Sequence changes in a minibinder against an NADPH-dependent FMN reductase-like domain-containing protein

Target sequence: MSDNTLSIRIIFGSARNPRFCDVIGKWLLERLDARPGLELAVIDPRELDLPQDHAPEGAAVRELRQSLDGADAFIVVTPEYNRSYPGALKVLIDSAYDEWGAKPVAFVSYGGISGGLRAAEQLRPVFAELHAVTIRDVVSFANPWDRVDAAGQFDAGAPAAGALETMMNKLGWWARALKQARSVTPYKGA

Starting binder: RRRKYDLENFDFKEFFFDEGYDSGDFDPNSPEMKEKMKRIFKALQASLDFFDRRFSGSSSLLS

Backbone model:
């Protein structure tokens, strides 16, 4: 097993059924599965049944915290709902605290004309409060439903593929740097 | 837990509105919109199939 493997948690922001997040998530996972040195898991608020009061004793919250704690980096795949991020995503984020710290977060956003960028930008101070580092690079899809062909294949296009490549290179850099830092000095002790 | 979308009960207007569709004009009867809906349904089903294969065995999205 490579000692350079990064554990990445892909967090879906939408808990809707149906949701376009599934189409974006499939595209993302297909490309990330082709990259070496990644261990990928998906955290899906639709499947977790997280309590709105964030009670820590439930199995869903414990499973979430365990998955987050094991991550070296996070990718949040989110739509923009009402000019902001989805409420279900915020419930998920609020269900943990220390598990986010000293780890990088990247966004893959989607929506109408904004491409979900308003949701991503409003999440940056949320993650800053949790001691996470949101990286500059973002993959954004404006009106992605217009990019589905007659066979049902999502054609993200070369610009999005290039943006994803750049984003993953930077995310990897941050994830390795922070993983090394945490291994030398635990973040809570710093 | 496996999921299948039910096309007959799929509310495309609510779906697009909830996902941030902002072109302003939603006409479910236009040929262009009908074609788009068919494509989206196929993509959604293909995504469910992908996740079922990739994360087989239950809560496939928490592996």
């Amino acid at each position: 097993m490579s000692d350079n493997t990064l554990s990445i948690r892909i967090i879906f922001g939408s808990a809707r059924n149906p949701r376009f997040c599934d189409v974006i998530g499939k595209w993302l996972l297909e490309r990330l599965d082709a990259r070496p040195g990644l261990e990928l898991a998906v955290i899906d608020p639709r499947e977790l049944d997280l309590p709105q009061d964030h009670a820590p004793e439930g199995a869903a919250v414990r499973e979430l915290r365990q998955s987050l704690d094991g991550a070296d980096a996070f990718i949040v795949v989110t739509p923009e709902y009402n000019r902001s991020y989805p409420g279900a995503l915020k419930v998920l984020i609020d269900s943990a605290y220390d598990e986010w710290g000293a780890k990088p977060v990247a966004f893959v956003s989607y929506g109408g004309i904004s491409g979900g960028l308003r949701a991503a930008e409003q999440l940056r101070p949320v993650f800053a409060e949790l001691h996470a580092v949101t990286i500059r690079d973002v993959v954004s899809f404006a009106n992605p439903w217009d990019r589905v062909d007659a066979a049902g294949q999502f054609d993200a296009g070369a610009p999005a593929a290039g943006a994803l490549e750049t984003m993953m290179n930077k995310l990897g850099w941050w994830a390795r740097a922070l993983k090394q830092a945490r291994s030398v000095t635990p973040y809570k002790g710093a | 837990r496996r999921r299948k979308y039910d096309l007959e009960n799929f509310d495309f207007k609510e779906f697009f509105f909830d996902e941030g569709y902002d072109s302003g004009d939603f006409d479910p009867n236009s040929p262009e919109m009908k074609e788009k809906m068919k494509r989206i349904f196929k993509a959604l089903q293909a995504s469910l199939d992908f996740f079922d294969r990739r994360f087989s065995g239950s809560s496939s999205l928490l592996s």

Nothing here was measured in a lab: every structure was predicted, and each effect was judged from the modelled interface.

The first variant changed phenylalanine 10 to leucine, leucine 61 to methionine and leucine 62 to phenylalanine, and ranked level with the starting binder, which remained the parent. Leu10 kept the ring's contact with target Pro18. In the binder's tail, Met61 reached target Glu63, while position 62 still only grazed the surface.

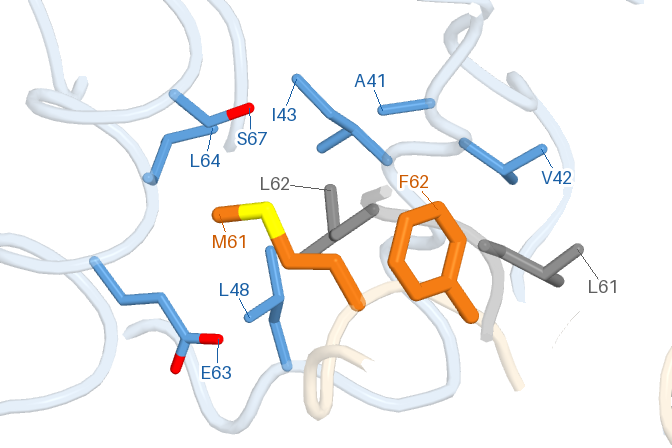
Leucine 61 to methionine and leucine 62 to phenylalanine near target Val42 and Glu63, with old side chains gray, new ones orange and target residues blue. The close-ups each come from a single predicted structure, whose polar contacts are dashed; some don't hold up in repeat predictions, and the text doesn't count them.

Changing tyrosine 21 to arginine, serine 59 to proline and leucine 61 to isoleucine was predicted to be harmless. Arg21 gave up the tyrosine's contact with target Trp145, and position 59 stayed free. Ile61 settled against target Ile43, Glu63 and Ser67, so a gain may have offset a loss.

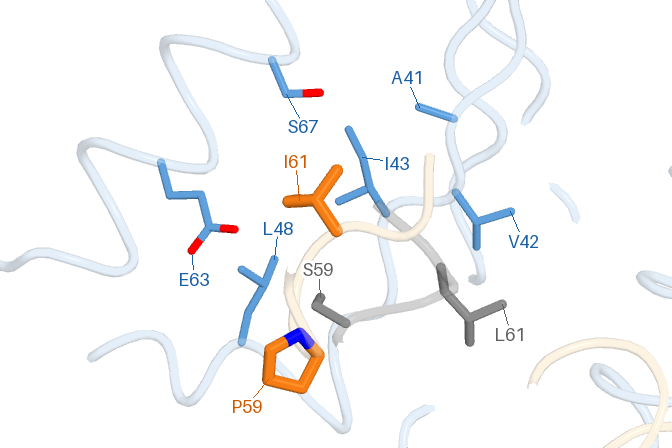
Leucine 61 to isoleucine and serine 59 to proline near target Ile43, Glu63 and Ser67.

Aspartate 18 to asparagine, paired with tyrosine 21 to arginine, also left the ranking unmoved. In the binder's first helix, Asn18 replaced a salt bridge to target Arg16 with hydrogen bonds, which a neutral amide can still accept. Arg21 again lost target Trp145.

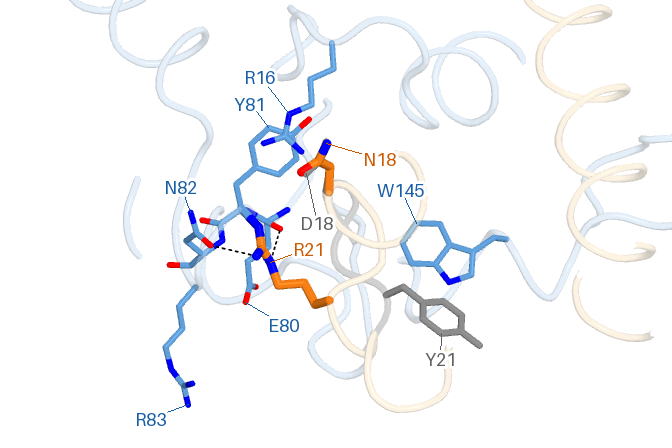
Aspartate 18 to asparagine and tyrosine 21 to arginine, with target Arg16 and Trp145.

Aspartate 18 to asparagine with leucine 61 to isoleucine outperformed the parent in silico, and both changes were carried forward. Asn18 hydrogen-bonded to target Arg16. Where leucine had been loosely placed, Ile61 nestled against target Ile43, Leu48, Glu63 and Ser67, and neighbouring tail residues gained contacts too. Neither change was tested alone, but their earlier neutral results both included Arg21, which may have masked a benefit.

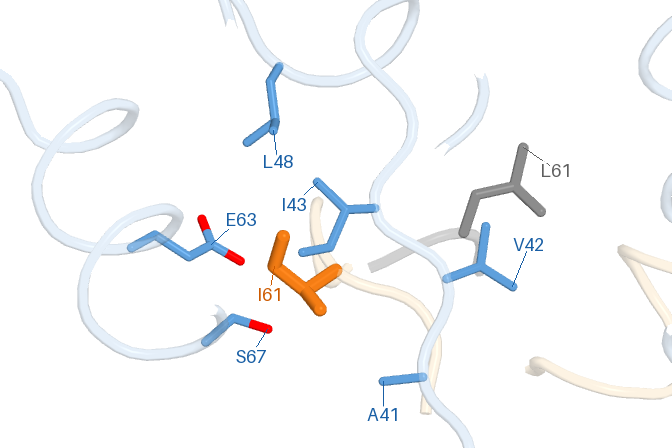
Leucine 61 to isoleucine among target Ile43, Leu48, Glu63 and Ser67.

Tyrosine 21 to arginine with phenylalanine 51 to tyrosine ranked worse than the new parent. On the binder's second helix, Tyr51 kept the ring's place among target Phe12, Asp22, Gly25, Lys26 and Leu29, adding hydrogen bonds to the backbone of Asp22 and Lys26. Arg21 traded target Trp145 for a hydrogen bond to Asn82, and binder Asp22 lost its bond to target Ile113. The disturbed loop looked the likelier cost.

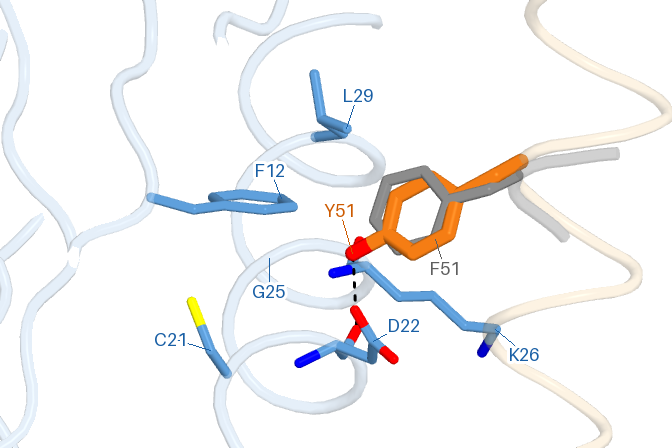
Phenylalanine 51 to tyrosine beside target Phe12, Asp22, Lys26 and Leu29.

The next variant combined tyrosine 21 to arginine, lysine 34 to glutamine and phenylalanine 51 to tyrosine, and it underperformed in silico. Position 34 was off the interface before and after. Tyr51 made the same backbone bonds, but Arg21 found no lasting partner, and binder Asn18 lost its hydrogen bond to target Arg16.

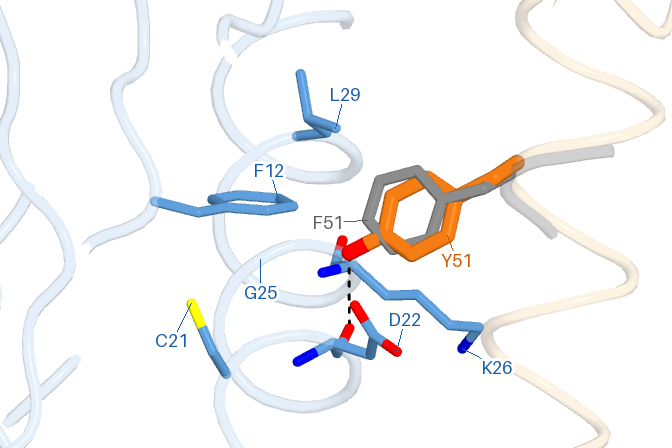
Phenylalanine 51 to tyrosine with target Asp22, Gly25 and Lys26.

Arginine 39 to tyrosine plus phenylalanine 50 to glutamate was predicted to be very harmful. Tyr39 still lay along the target's Val148 to Ala150 loop, but lacked the arginine's hydrogen bond to the Val148 backbone. Phe50 had covered target Lys26, Leu29 and Glu30, whereas Glu50 met only Lys26. Replacing a broad ring with a negative charge near target Glu30 was plausibly costly, though either change could have contributed.

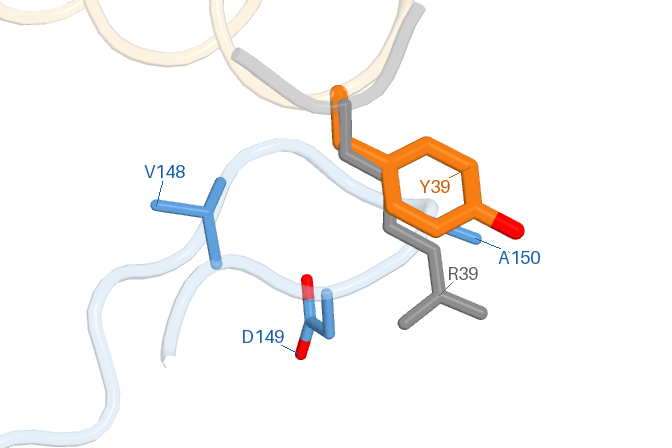
Arginine 39 to tyrosine against target Val148, Asp149 and Ala150.

Alanine 43 to leucine, isoleucine 61 to methionine and leucine 62 to arginine together ranked worse. Leu43 reached further, to target Gln153 and Phe154, but nearby binder Lys42 and Ser47 lost hydrogen bonds to the target's backbone, suggesting that the bulk nudged the helix. Met61 stayed at the isoleucine's site, while Arg62 lost the leucine's packing and backbone pairing with target Val42.

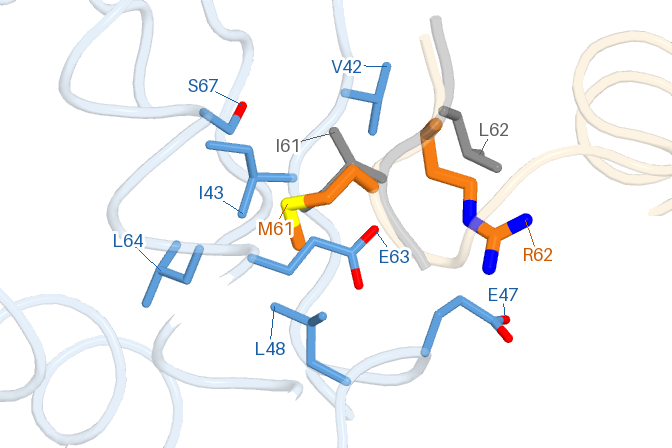
Isoleucine 61 to methionine and leucine 62 to arginine near target Val42, Ile43 and Glu63.

The ranking held steady for glutamate 19 to tyrosine, phenylalanine 50 to tyrosine and phenylalanine 55 to methionine. Tyr19 gave up a hydrogen bond to the backbone of target Phe20 and lay against Tyr81, Tyr110, Gly111 and Trp145. Tyr50 preserved the phenylalanine's contacts, but Met55 let go of target Leu29 and Val42. The new aromatic packing may have balanced the losses.

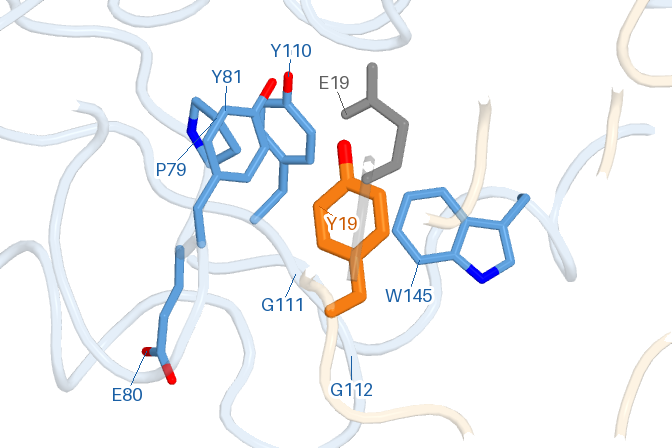
Glutamate 19 to tyrosine among target Tyr81, Tyr110 and Trp145.

A variant with phenylalanine 10 to tyrosine, leucine 44 to glycine and leucine 48 to phenylalanine ranked far worse. Tyr10 still met target Pro18, and position 48 remained marginal. Leu44 had lightly touched target Pro18, Arg19, Phe20 and Val23, while Gly44 only brushed Val23. The binder also shifted on the target. Such light contacts hardly explained the drop, but glycine destabilizes helices and may have weakened the binder's own fold.

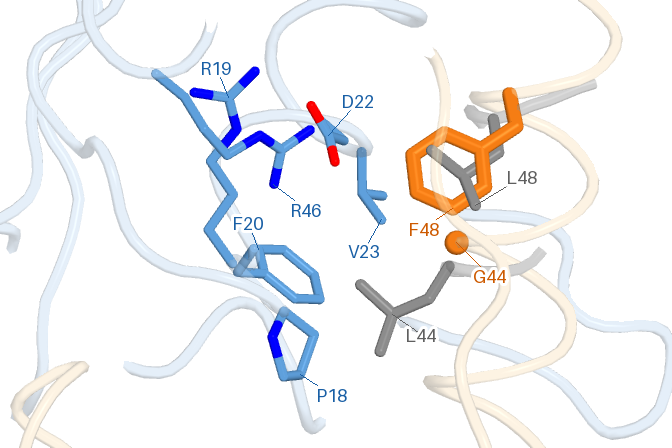
Leucine 48 to phenylalanine and leucine 44 to glycine near target Phe20, Asp22 and Val23.

Phenylalanine 55 to leucine with serine 60 to arginine made no real difference in silico. Leu55 lost target Leu29 and Val42, and Arg60 gave up the serine's packing with target Leu48 and backbone bond to Glu63. These contacts were apparently dispensable.

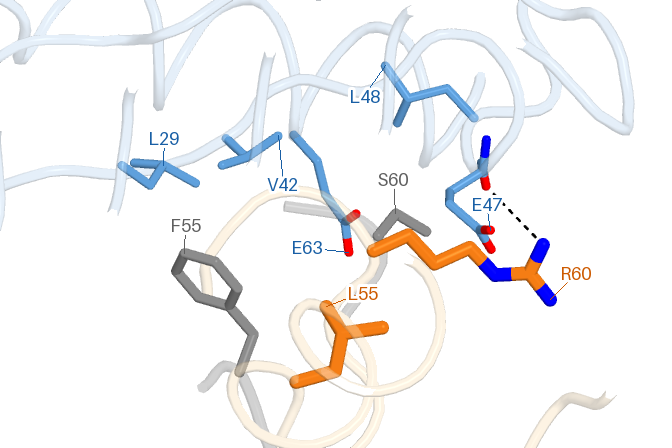
Serine 60 to arginine and phenylalanine 55 to leucine near target Leu29, Val42 and Glu63.

Alanine 43 to phenylalanine, leucine 48 to asparagine and leucine 62 to phenylalanine underperformed badly in silico. Like leucine before it, Phe43 extended to target Gln153 and Phe154, while binder Ser47 lost its bond to the backbone of target Asp22. Asn48 stayed peripheral, and Phe62 abandoned target Val42 for Ser67. Both variants that enlarged position 43 also broke the tail's pairing with Val42, so the two possible costs could not be separated.

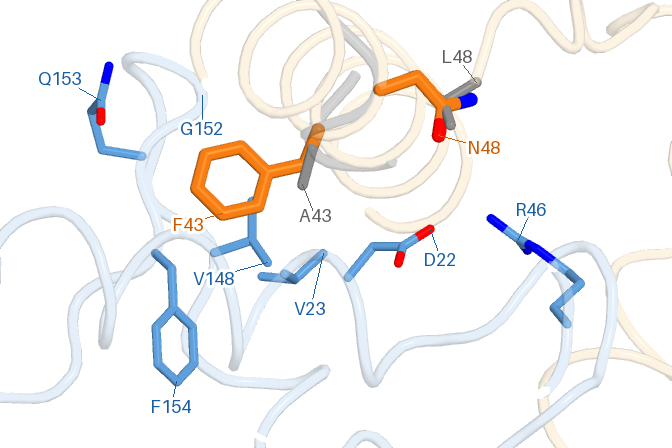
Alanine 43 to phenylalanine and leucine 48 to asparagine with target Asp22, Val23 and Phe154.

Glutamate 19 to histidine, leucine 48 to valine and phenylalanine 50 to tyrosine were predicted to be harmful as a set. His19 lost the bond to target Phe20 and met only Tyr81 and Trp145, perhaps compensating less well than tyrosine had. Binder Asp22 also lost target Gly112 and Ile113. Val48 left the interface, while Tyr50 kept its packing and added a hydrogen bond to target Asp33.

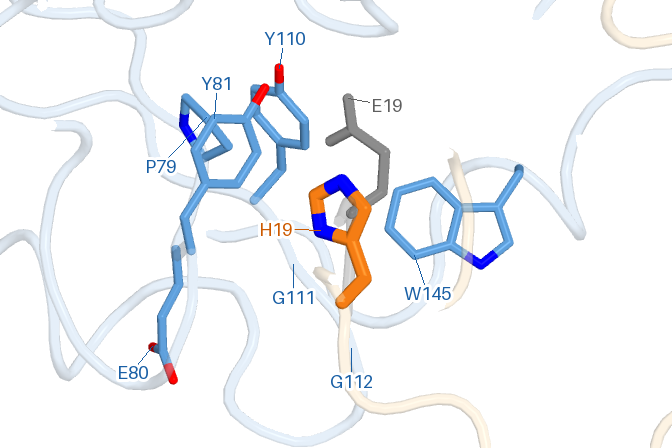
Glutamate 19 to histidine near target Tyr81, Tyr110 and Trp145.

Aspartate 25 to glutamate, phenylalanine 51 to tyrosine and serine 60 to glycine ranked better, and this variant became the parent. Position 25 stayed off the interface. Tyr51 again added hydrogen bonds to the backbone of target Asp22 and Lys26, this time with binder Tyr21 intact. Gly60 exchanged the serine's contacts with target Leu48 and Glu63 for a backbone pairing with Asp44, perhaps helped by glycine's flexibility. No single change could be credited, but Tyr51 was evidently compatible with a gain.

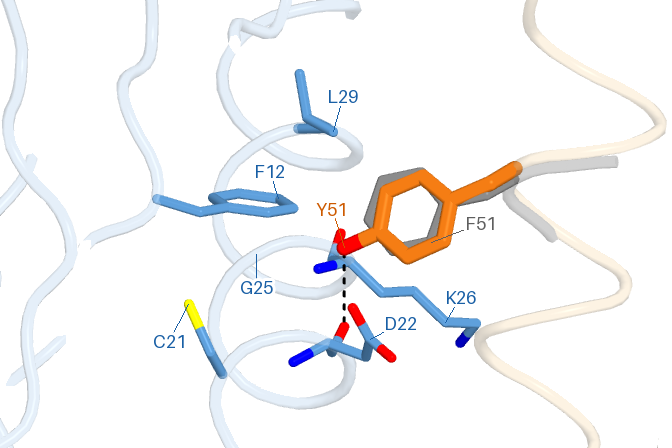
Phenylalanine 51 to tyrosine among target Phe12, Asp22, Lys26 and Leu29.

Arginine 1 to lysine with arginine 2 to tyrosine was predicted to be harmless. Neither position engaged the target consistently, before or after.

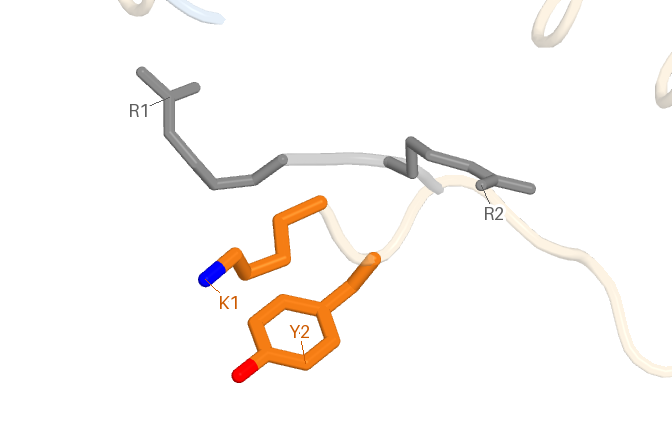
Arginine 2 to tyrosine and arginine 1 to lysine, with no target residue close enough to draw.

Arginine 2 to tyrosine, tyrosine 21 to arginine and serine 59 to proline underperformed the parent in silico. Tyr2 gained a hydrogen bond to target Asp44, and position 59 remained marginal. Arg21 again swapped target Trp145 for Asn82, and binder Phe16 lost Trp145 as well, suggesting a weaker hold around that tryptophan.

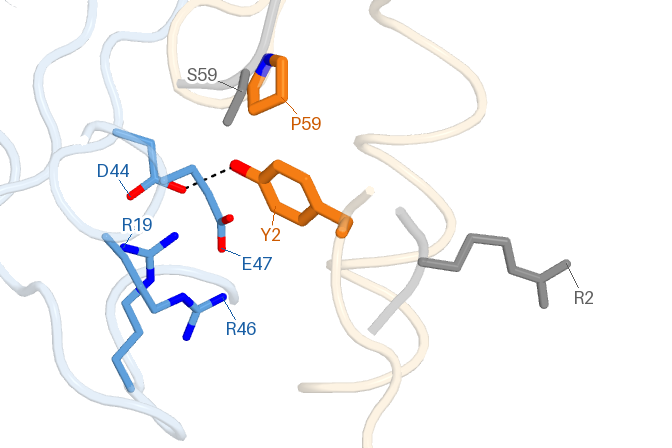
Arginine 2 to tyrosine and serine 59 to proline near target Asp44, Arg46 and Glu47.

The best design therefore carried aspartate 18 to asparagine, aspartate 25 to glutamate, phenylalanine 51 to tyrosine, serine 60 to glycine and leucine 61 to isoleucine. It ranked far better than the start, with a confidently predicted interface.

Final binder: RRRKYDLENFDFKEFFFNEGYDSGEFDPNSPEMKEKMKRIFKALQASLDFYDRRFSGSSGILS

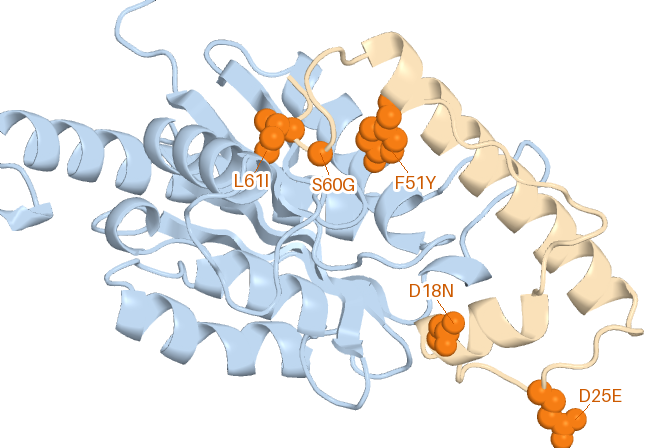
The final complex, with the target pale blue, the binder pale orange and side chains that differ from the start as orange spheres.

Bearing in mind that changes always came in groups, the predictions favor a binder that surrounds target Trp145 with nonpolar and aromatic side chains (Phe16, Tyr21, Ile40) and offers target Arg16 a hydrogen-bond partner such as Asn18. They favor aromatic rings at binder positions 50 and 51 against the target's Lys26 and Leu29, with Tyr51 also reaching the backbone, and Arg39 bonding to the target's Val148 loop. In the tail, they favor Ile61 against target Ile43 and Leu48, with Gly60 and Leu62 pairing with the backbone of target Asp44 and Val42. Binder positions 1, 2 and 55 looked tolerant.

The changes to avoid, judging by the groups that ranked lower, are bulk at binder position 43, glycine at 44, glutamate at 50, tyrosine at 39, histidine at 19 and substitutions at 62 that break its backbone pairing. Arginine at 21 was sometimes tolerated, but never appeared in a variant that ranked better.